# Binder edits at the surface of a MaoC-like dehydratase domain

The target is the N-terminal of MaoC-like dehydratase domain-containing protein from Mycobacteriales.

Target sequence: MTTAVKELDPGLIGRQLPGDTTTISRHQSAITDHALHAAADRDSGESAHSIWFLVIALRGMGISVDELCALADKRDTDTLLFGTCGIDQIQPLAVGHTYRTTASIDSIDRRTTRDGSILDSLTVTVTLFDTAAPTDPVGAVTSVYLFKRGQN

Starting minibinder sequence: MSEDRRSIRLEPEDGASIDSLIRRALLVERTEDEVRRSPAPLLIRKLARGELDDEEAFARYERERVERLR

Predicted structure:
């Protein structure tokens, strides 16, 4: 007999997560550019590399990965996977600036794969705001977190 | 002025971990060999995890980085 796997809480849909604040320090930006071999090739010394959208978004929920897993009722037999990640830059990020993030769980879904496994997903959007101009977002990152439910 | 808006879609690979996500993001502008040889994937993971927020941790990372460049 298969054990029933608890469905995701519908109350997660639209759930606002705490968000966070991240500063792109000049020193961290410089070592990032060096690691990416980007510093000599960029025309603007004041724009941060777009990879910072991903860095900030991964931190920007304001909860840990373990806390996200708890919201998804992840068991030890389940596997967390990263699905599609979309990065939408509206404006470039600026070196030395501080970004506030808002985050929400936009949707949840459950699928049964062809092999009979249950795959649950949470779609999270992190939206970035420059604290120097906080009314207009500078971009958003939408990530799909997948929970492959284990069989007992 | 350059067009500021852009969108990037990162598709999962088999075994879709956070490390594979970071690697896929770097491959948008780089070759496989460049990413494999680069310190960037480790740096990006540390920044994303907040591991470099602490001044001593950052200084240790920076010291190790300088030594690798020698």
């Amino acid at each position: 007999m298969t054990t029933a796997v608890k469905e995701l809480d519908p109350g997660l849909i639209g759930r606002q997560l705490p968000g966070d604040t991240t500063t792109i320090s000049r020193h961290q930006s410089a070592i990032t550019d060096h690691a990416l071999h980007a510093a000599a090739d960029r025309d603007s010394g004041e724009s941060a590399h777009s990879i910072w959208f991903l860095v900030i978004a991964l931190r920007g929920m304001g909860i840990s990965v373990d806390e996200l897993c708890a919201l998804a009722d992840k068991r030890d037999t389940d596997t967390l996977l990263f699905g599609t990640c979309g990065i939408d830059q509206i404006q470039p990020l600026a070196v030395g600036h501080t970004y506030r993030t808002t985050a929400s769980i936009d949707s949840i879904d459950r699928r049964t794969t062809r092999d009979g496994s249950i795959l649950d997903s949470l779609t999270v959007t992190v939206t970035l705001f420059d604290t120097a101009a906080p009314t207009d977002p500078v971009g958003a990152v939408t990530s799909v977190y997948l929970f492959k439910r284990g069989q007992n | 002025m350059s067009e500021d808006r852009r969108s990037i879609r990162l598709e999962p690979e088999d075994g879709a971990s956070i490390d594979s996500l970071i690697r896929r993001a770097l491959l948008v502008e780089r070759t496989e060999d460049e990413v494999r040889r680069s310190p960037a994937p480790l740096l990006i993971r540390k920044l994303a995890r907040g591991e470099l927020d602490d001044e001593e941790a950052f200084a240790r990372y920076e010291r190790e980085r300088v030594e690798r460049l020698r």

All structures and binding effects described here are computational predictions, not measurements.

## The paired strands and the helical face

The starting design is the first template, the best design so far, on which each variant is built. The edit P12V replaces a proline in the binder's strand that rests against target G83. It would seem that P12V leaves predicted affinity about where it was. Valine supplies the amide hydrogen that proline lacks and forms a backbone hydrogen bond with G83, but binder I18 loses touch with target F82, which may offset the gain.

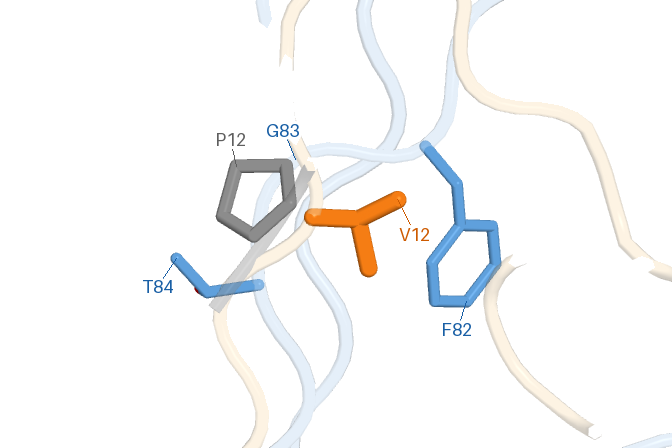
P12V beside target F82, G83 and T84, with the old side chain gray, the new one orange and target residues blue. The close-ups each come from a single predicted structure, whose polar contacts are dashed; the text follows the consensus of the predictions, so the two can differ.

The next variant combines S7F, F58W and R65T. Binder S7 hydrogen-bonds to target D88, while in the fourth helix F58 lies against target H27, Q28 and I31, and R65 against I31. With these edits installed, the design is expected to prove an equivalent binder, and the template stays. F7 spreads over target G86, I87 and D88, but W58 gives up H27 and T65 has no lasting contact. Gains and losses plausibly cancel.

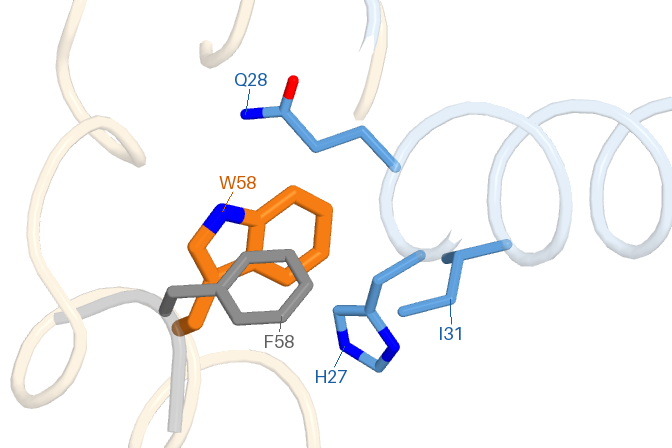
F58W with target H27, Q28 and I31.

L47A shortens a leucine in the binder's third helix that nestles against target Q28, W52 and V55 and hydrogen-bonds through its backbone to R59. Against the template, the L47A variant loses on predicted affinity. It cannot be placed reliably on the target, probably because a methyl group is too small to cover this largely nonpolar patch.

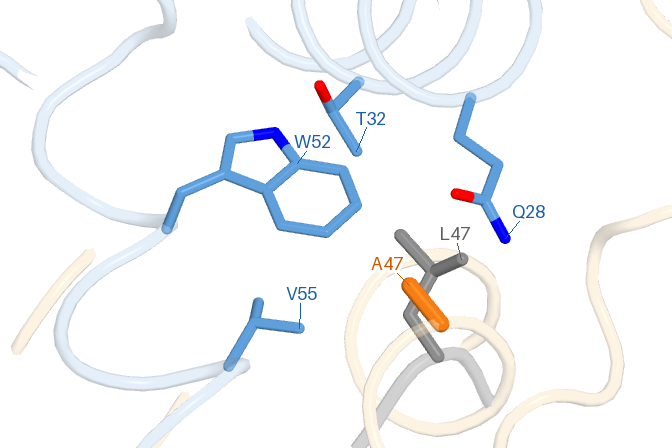
L47A with target Q28, T32, W52 and V55.

E11A, P12I and S17I arrive together. Binder E11 only grazes target T84, P12 rests on G83, and S17, in the following loop, brushes F82. It would seem that these edits leave predicted affinity lower. The binding arrangement becomes uncertain, so no new contacts can be described and no single edit blamed.

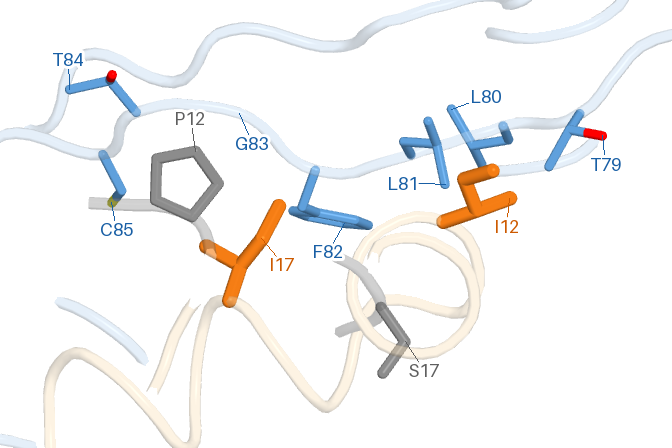
P12I and S17I, laid onto the earlier design's pose, beside target T79 through C85.

L52V alters the loop after the binder's third helix, where leucine makes only glancing contact with target Q28. With L52V installed, the design is predicted to be an inferior binder. No dependable pose emerges. So light a contact does not explain this, though a side chain branched next to the backbone may disturb the loop's shape.

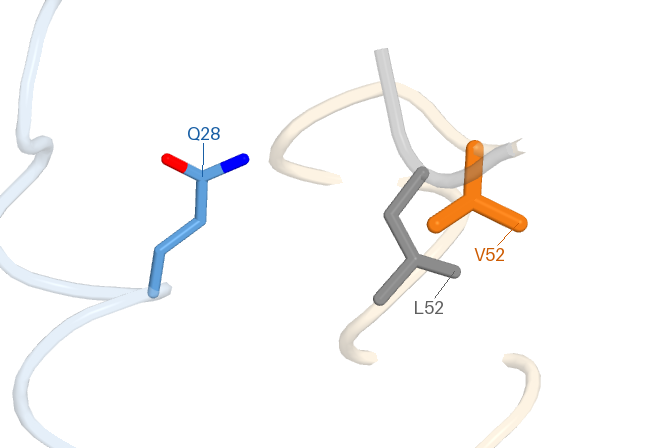
L52V near target Q28.

R5E, L43Y and D53N affect separate sites. Binder R5 leans on target I90, L43 in the third helix lies on I31 and T32, and D53 forms a salt bridge with R59. Against the template, this variant loses on computed affinity. Its position on the target is unresolved. Charge reversal, added bulk and removal of the salt bridge's negative charge are all possible causes.

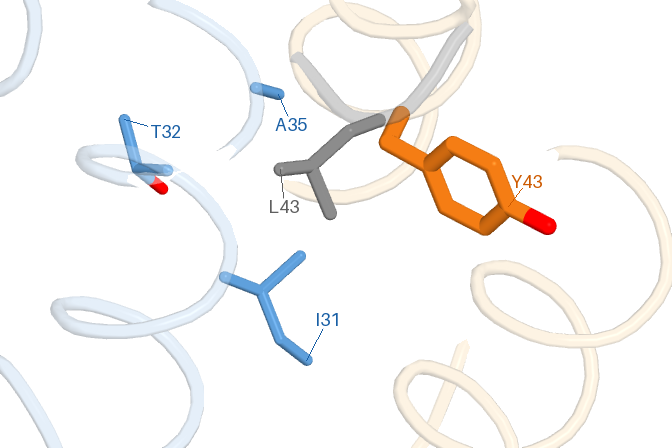
L43Y with target I31, T32 and A35.

Another variant carries D4N, R9F and P39Y. Binder D4 makes a backbone hydrogen bond to target Q89 and touches P92, R9 rests on T84, and P39 meets A35 from the third helix. It would seem that the edits leave modelled affinity essentially unchanged. Y39 adds packing on target I31 and a hydrogen bond to H34, and F9 keeps T84, but N4 merely skims Q89 and I90. The exchange appears even, and the starting design remains the template.

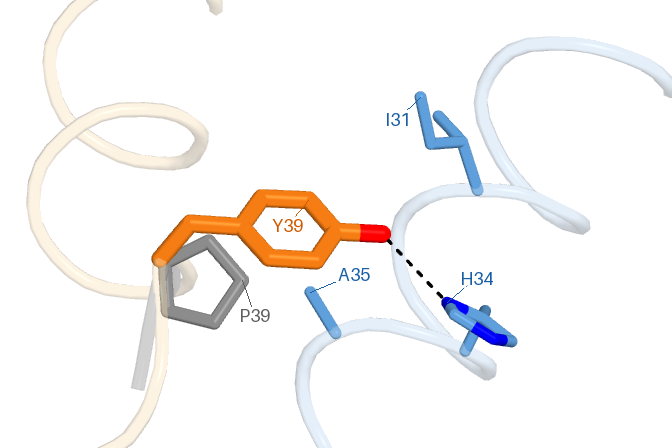
P39Y with target I31, H34 and A35.

## The strand's ends and flanking loops

A16G removes a methyl group from the loop after the binder's strand, where alanine touches target F82 and shares a backbone hydrogen bond with it. With A16G installed, the design is expected to be a superior binder, and it becomes the template. The hydrogen bond survives while the packing disappears. Contacts alone do not explain the gain, but glycine may let the loop hold that bond with less strain.

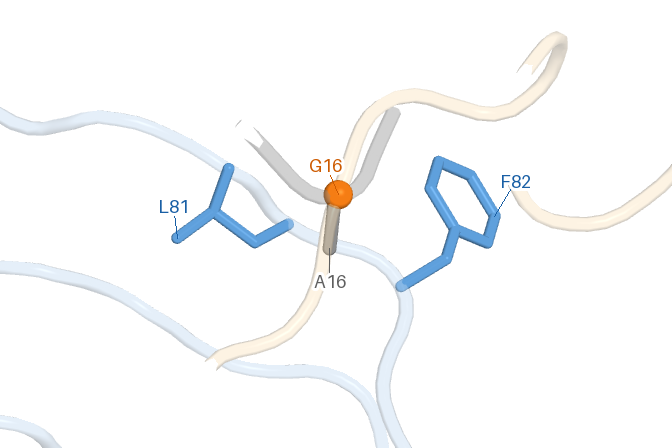
A16G beside target L81 and F82.

P12F, F58I and V66R follow. Binder P12 sits on target G83, F58 covers H27, Q28 and I31, and V66 has no persistent contact. Against the template, this variant wins on predicted affinity, and all three edits are carried forward. F12 packs against target F82 and G83 and bonds to the G83 backbone, I58 retains only H27, and R66 stays clear. Since valine made the same bond without benefit, the aromatic ring's reach to F82 may matter, although its effect is not isolated.

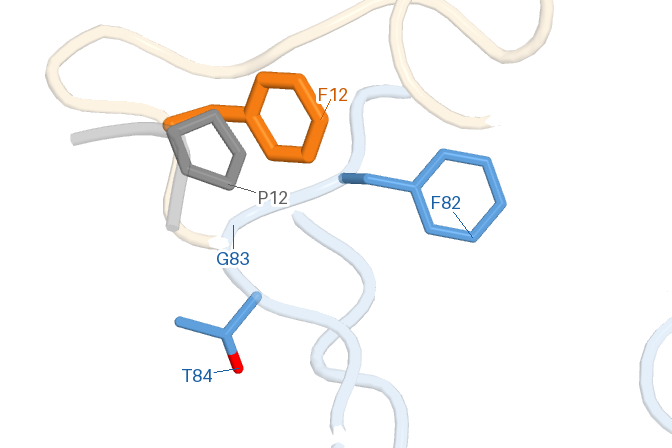
P12F with target F82, G83 and T84.

Next come D4P, S7R and I18L. Binder D4 engages target Q89 and P92, S7 hydrogen-bonds to D88, and I18 in the first helix contacts L58 and F82. It would seem that these edits leave predicted affinity higher, and they enter the template. P4 scarcely reaches Q89, and L18 keeps isoleucine's partners. Binder R7 and R5 both gain salt bridges with target D88, so positive charge around this exposed aspartate is a likely contributor.

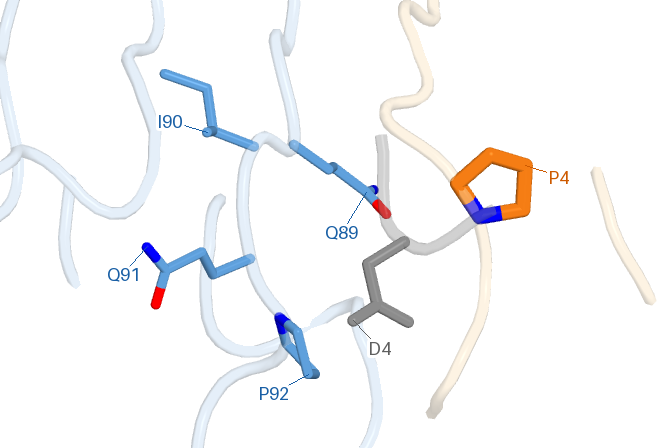
D4P near target Q89, I90, Q91 and P92.

F12V, L52I and I58F are then combined. Binder F12 packs against target F82 and bonds to the G83 backbone, L52 now touches I31 and makes a backbone hydrogen bond to Q28, and I58 rests on H27. With these edits installed, the design is predicted to be a greatly inferior binder. V12 keeps only packing on G83, and I52 hardly meets Q28, although F58 adds I31. The lost hydrogen bonds and F82 contact may be responsible, and the result echoes the earlier setback with a β-branched residue at binder position 52.

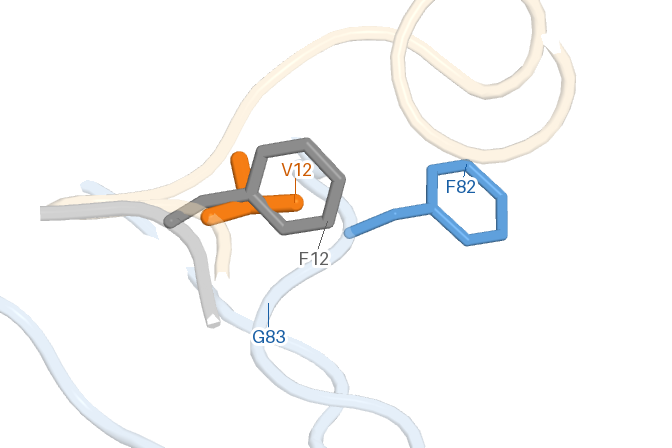
F12V beside target F82 and G83.

## The helical contacts and the rim at target H49 and S50

E29D, V35I and R65M involve residues with little hold on the target. Binder E29, in the first helix, brushes target H49 and S50, while V35 and R65 have no regular partner in this template. Against the template, the variant wins on computed affinity and replaces it. None of the new side chains makes a sustained contact, but binder L43 regains target I31 and T32, and I44 regains V55. The benefit may be indirect, through better seating of the third helix.

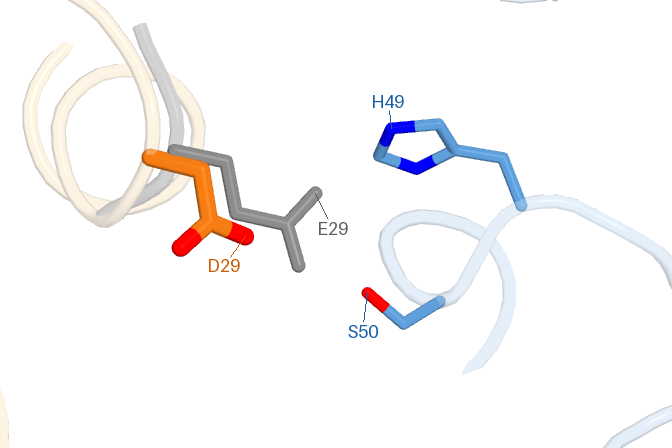
E29D near target H49 and S50.

I8A, I58V and Y61S each shrink a side chain. Binder I8 pairs through its backbone with target I87, I58 touches H27, and Y61 in the fourth helix lies on I31. It would seem that these edits leave predicted affinity lower. A8 preserves the pairing and V58 reaches H27 and I31, but S61 barely meets I31, and binder L43 and I44 lose target T32 and V55. Reduced bulk may loosen both the interface and the binder's core.

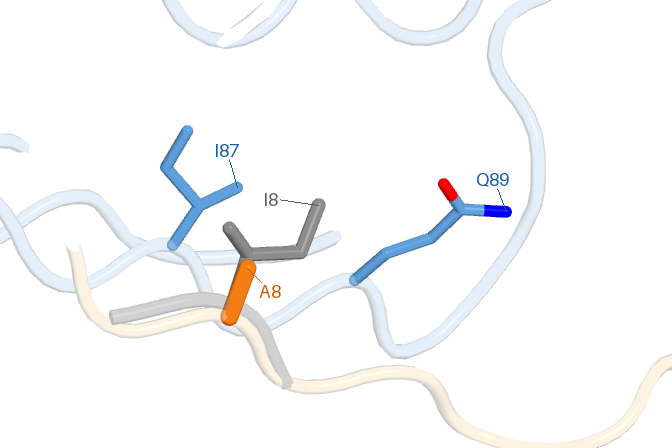
I8A with target I87 and Q89.

A40M enlarges a residue in the binder's third helix that sits against target A35 and L36. With A40M installed, the design is expected to prove a far inferior binder. Methionine keeps both partners, but binder P39 loses target A35, L43 loses T32, and even the distant F12 loses F82. The site probably has room only for a small side chain, so that methionine wedges the surfaces apart.

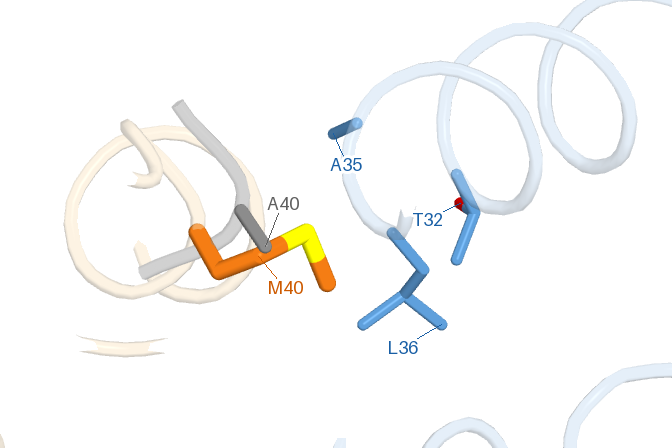
A40M with target T32, A35 and L36.

L47I, D53E and E62Y are introduced together. Binder L47 occupies the patch of target Q28, W52 and V55, D53 pairs with R59, and E62 hydrogen-bonds to H27 and touches I31. Against the template, this variant ties on predicted affinity and is not adopted. I47 gives up V55, E53 preserves the salt bridge, and Y62 trades the H27 bond for one to target H34 while packing on I31, H34 and A35. In this combination, a similarly sized side chain at 47 and a retained charge at 53 appear tolerated.

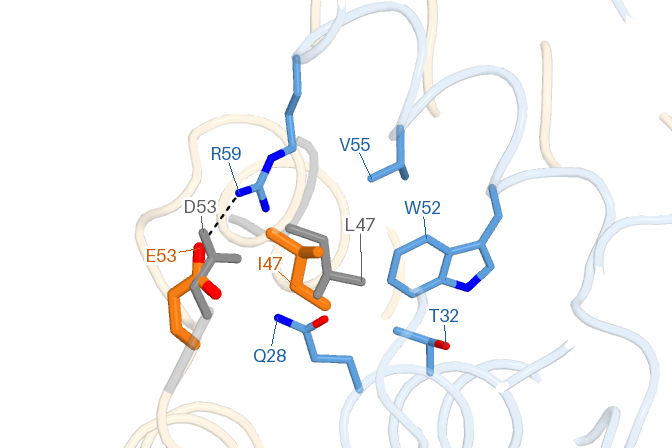
L47I and D53E with target Q28, T32, W52, V55 and R59.

P4D and I58F, both reversions, accompany S17P. Binder P4 lightly touches target Q89, S17 skims L81 and F82, and I58 rests on H27. It would seem that the edits leave modelled affinity lower. D4 and F58 recover their original contacts and P17 remains peripheral, but binder F12 loses its backbone bond to target G83, and E11 leaves T84. Proline may constrain the neighboring loop unfavorably, though the reversions could equally contribute.

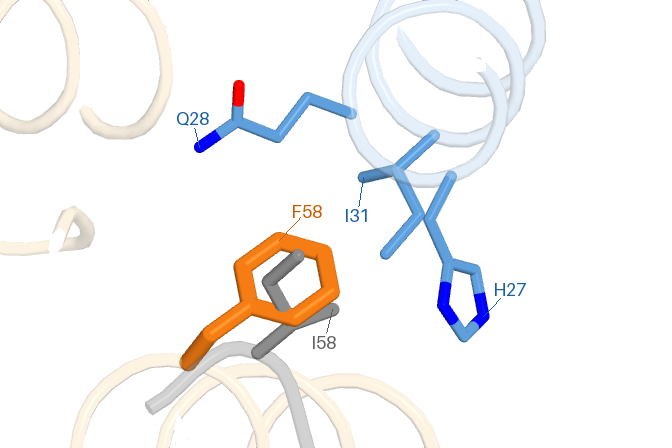
I58F with target H27, Q28 and I31.

R30E reverses a charge in the loop after the binder's first helix, where arginine packs against target L36 and hydrogen-bonds to its backbone. With R30E installed, the design is predicted to be a superior binder, and it becomes the template. Glutamate keeps the L36 packing and hydrogen-bonds to target H49, while binder D29 gains a bond to S50 and R6 one to Q89. The histidine and serine at this rim seem well served by carboxylates, which readily accept hydrogen bonds.

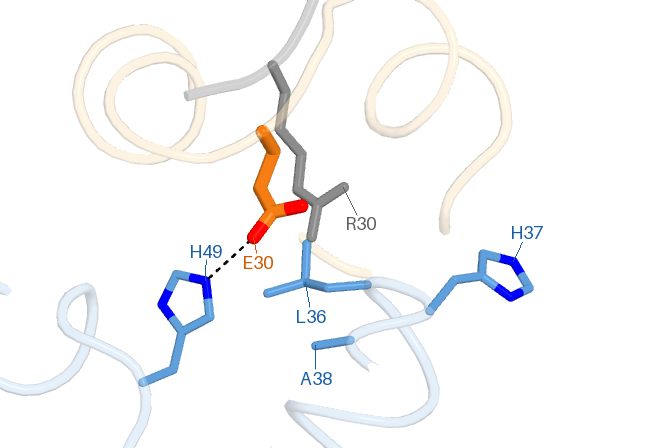
R30E with target L36, H37, A38 and H49.

D29L replaces the binder aspartate that now hydrogen-bonds to target S50. Against the template, the D29L variant loses heavily on predicted affinity and is set aside. Leucine packs against target H49, S50 and I51, but the hydrogen bond is gone and binder P39 slips off target A35. Nonpolar bulk is apparently a poor substitute for a carboxylate here.

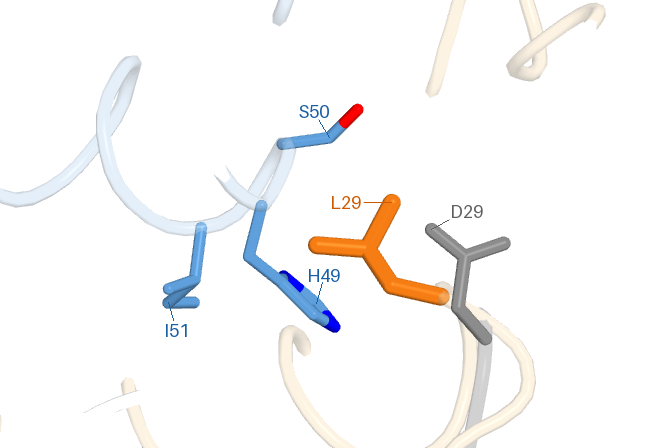
D29L with target H49, S50 and I51.

## What the target wants from a binder

The best design overall carries D4P, S7R, P12F, A16G, I18L, E29D, R30E, V35I, F58I, R65M and V66R. It is predicted to bind far better than the start, with a confidently modelled interface.

Final sequence: MSEPRRRIRLEFEDGGSLDSLIRRALLVDETEDEIRRSPAPLLIRKLARGELDDEEAIARYEREMRERLR

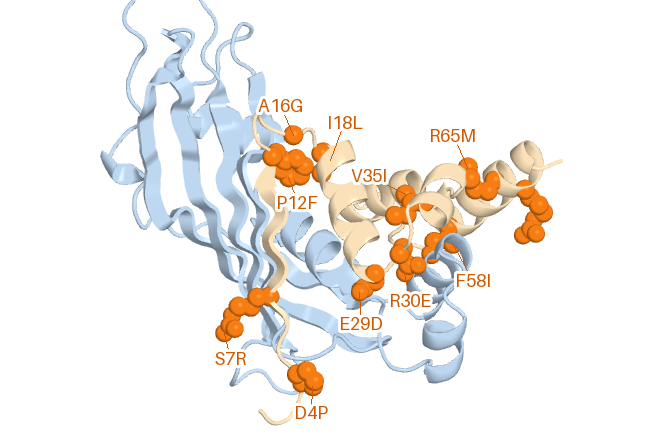
The whole final complex, with the target pale blue, the binder pale orange and side chains that differ from the start as orange spheres.

The predictions favor a binder that pairs its backbone along the target's strand, with binder R6, I8, L10, F12 and G16 bonding to target Q89, I87, C85, G83 and F82, respectively. Glycine at binder position 16 is supported by a single edit. An aromatic residue at 12 and arginine near target D88 are supported only in combinations.

On the helical face, the predictions favor nonpolar side chains of fitting size: alanine at binder position 40 against target A35 and L36, and leucine or something similar at 47 against W52 and V55. Binder L18, L21, L43, I44 and Y61 extend this packing in the model. Around it, acidic residues are preferred at binder positions 29, 30 and 53, facing target S50, H49 and R59, although the last is never tested alone.

The computed outcomes argue against enlarging binder position 40, truncating 47, placing a β-branched residue at 52, or making 29 hydrophobic. Touching more of the target is no guarantee of a predicted gain, since fit and well-placed hydrogen bonds appear to count for more.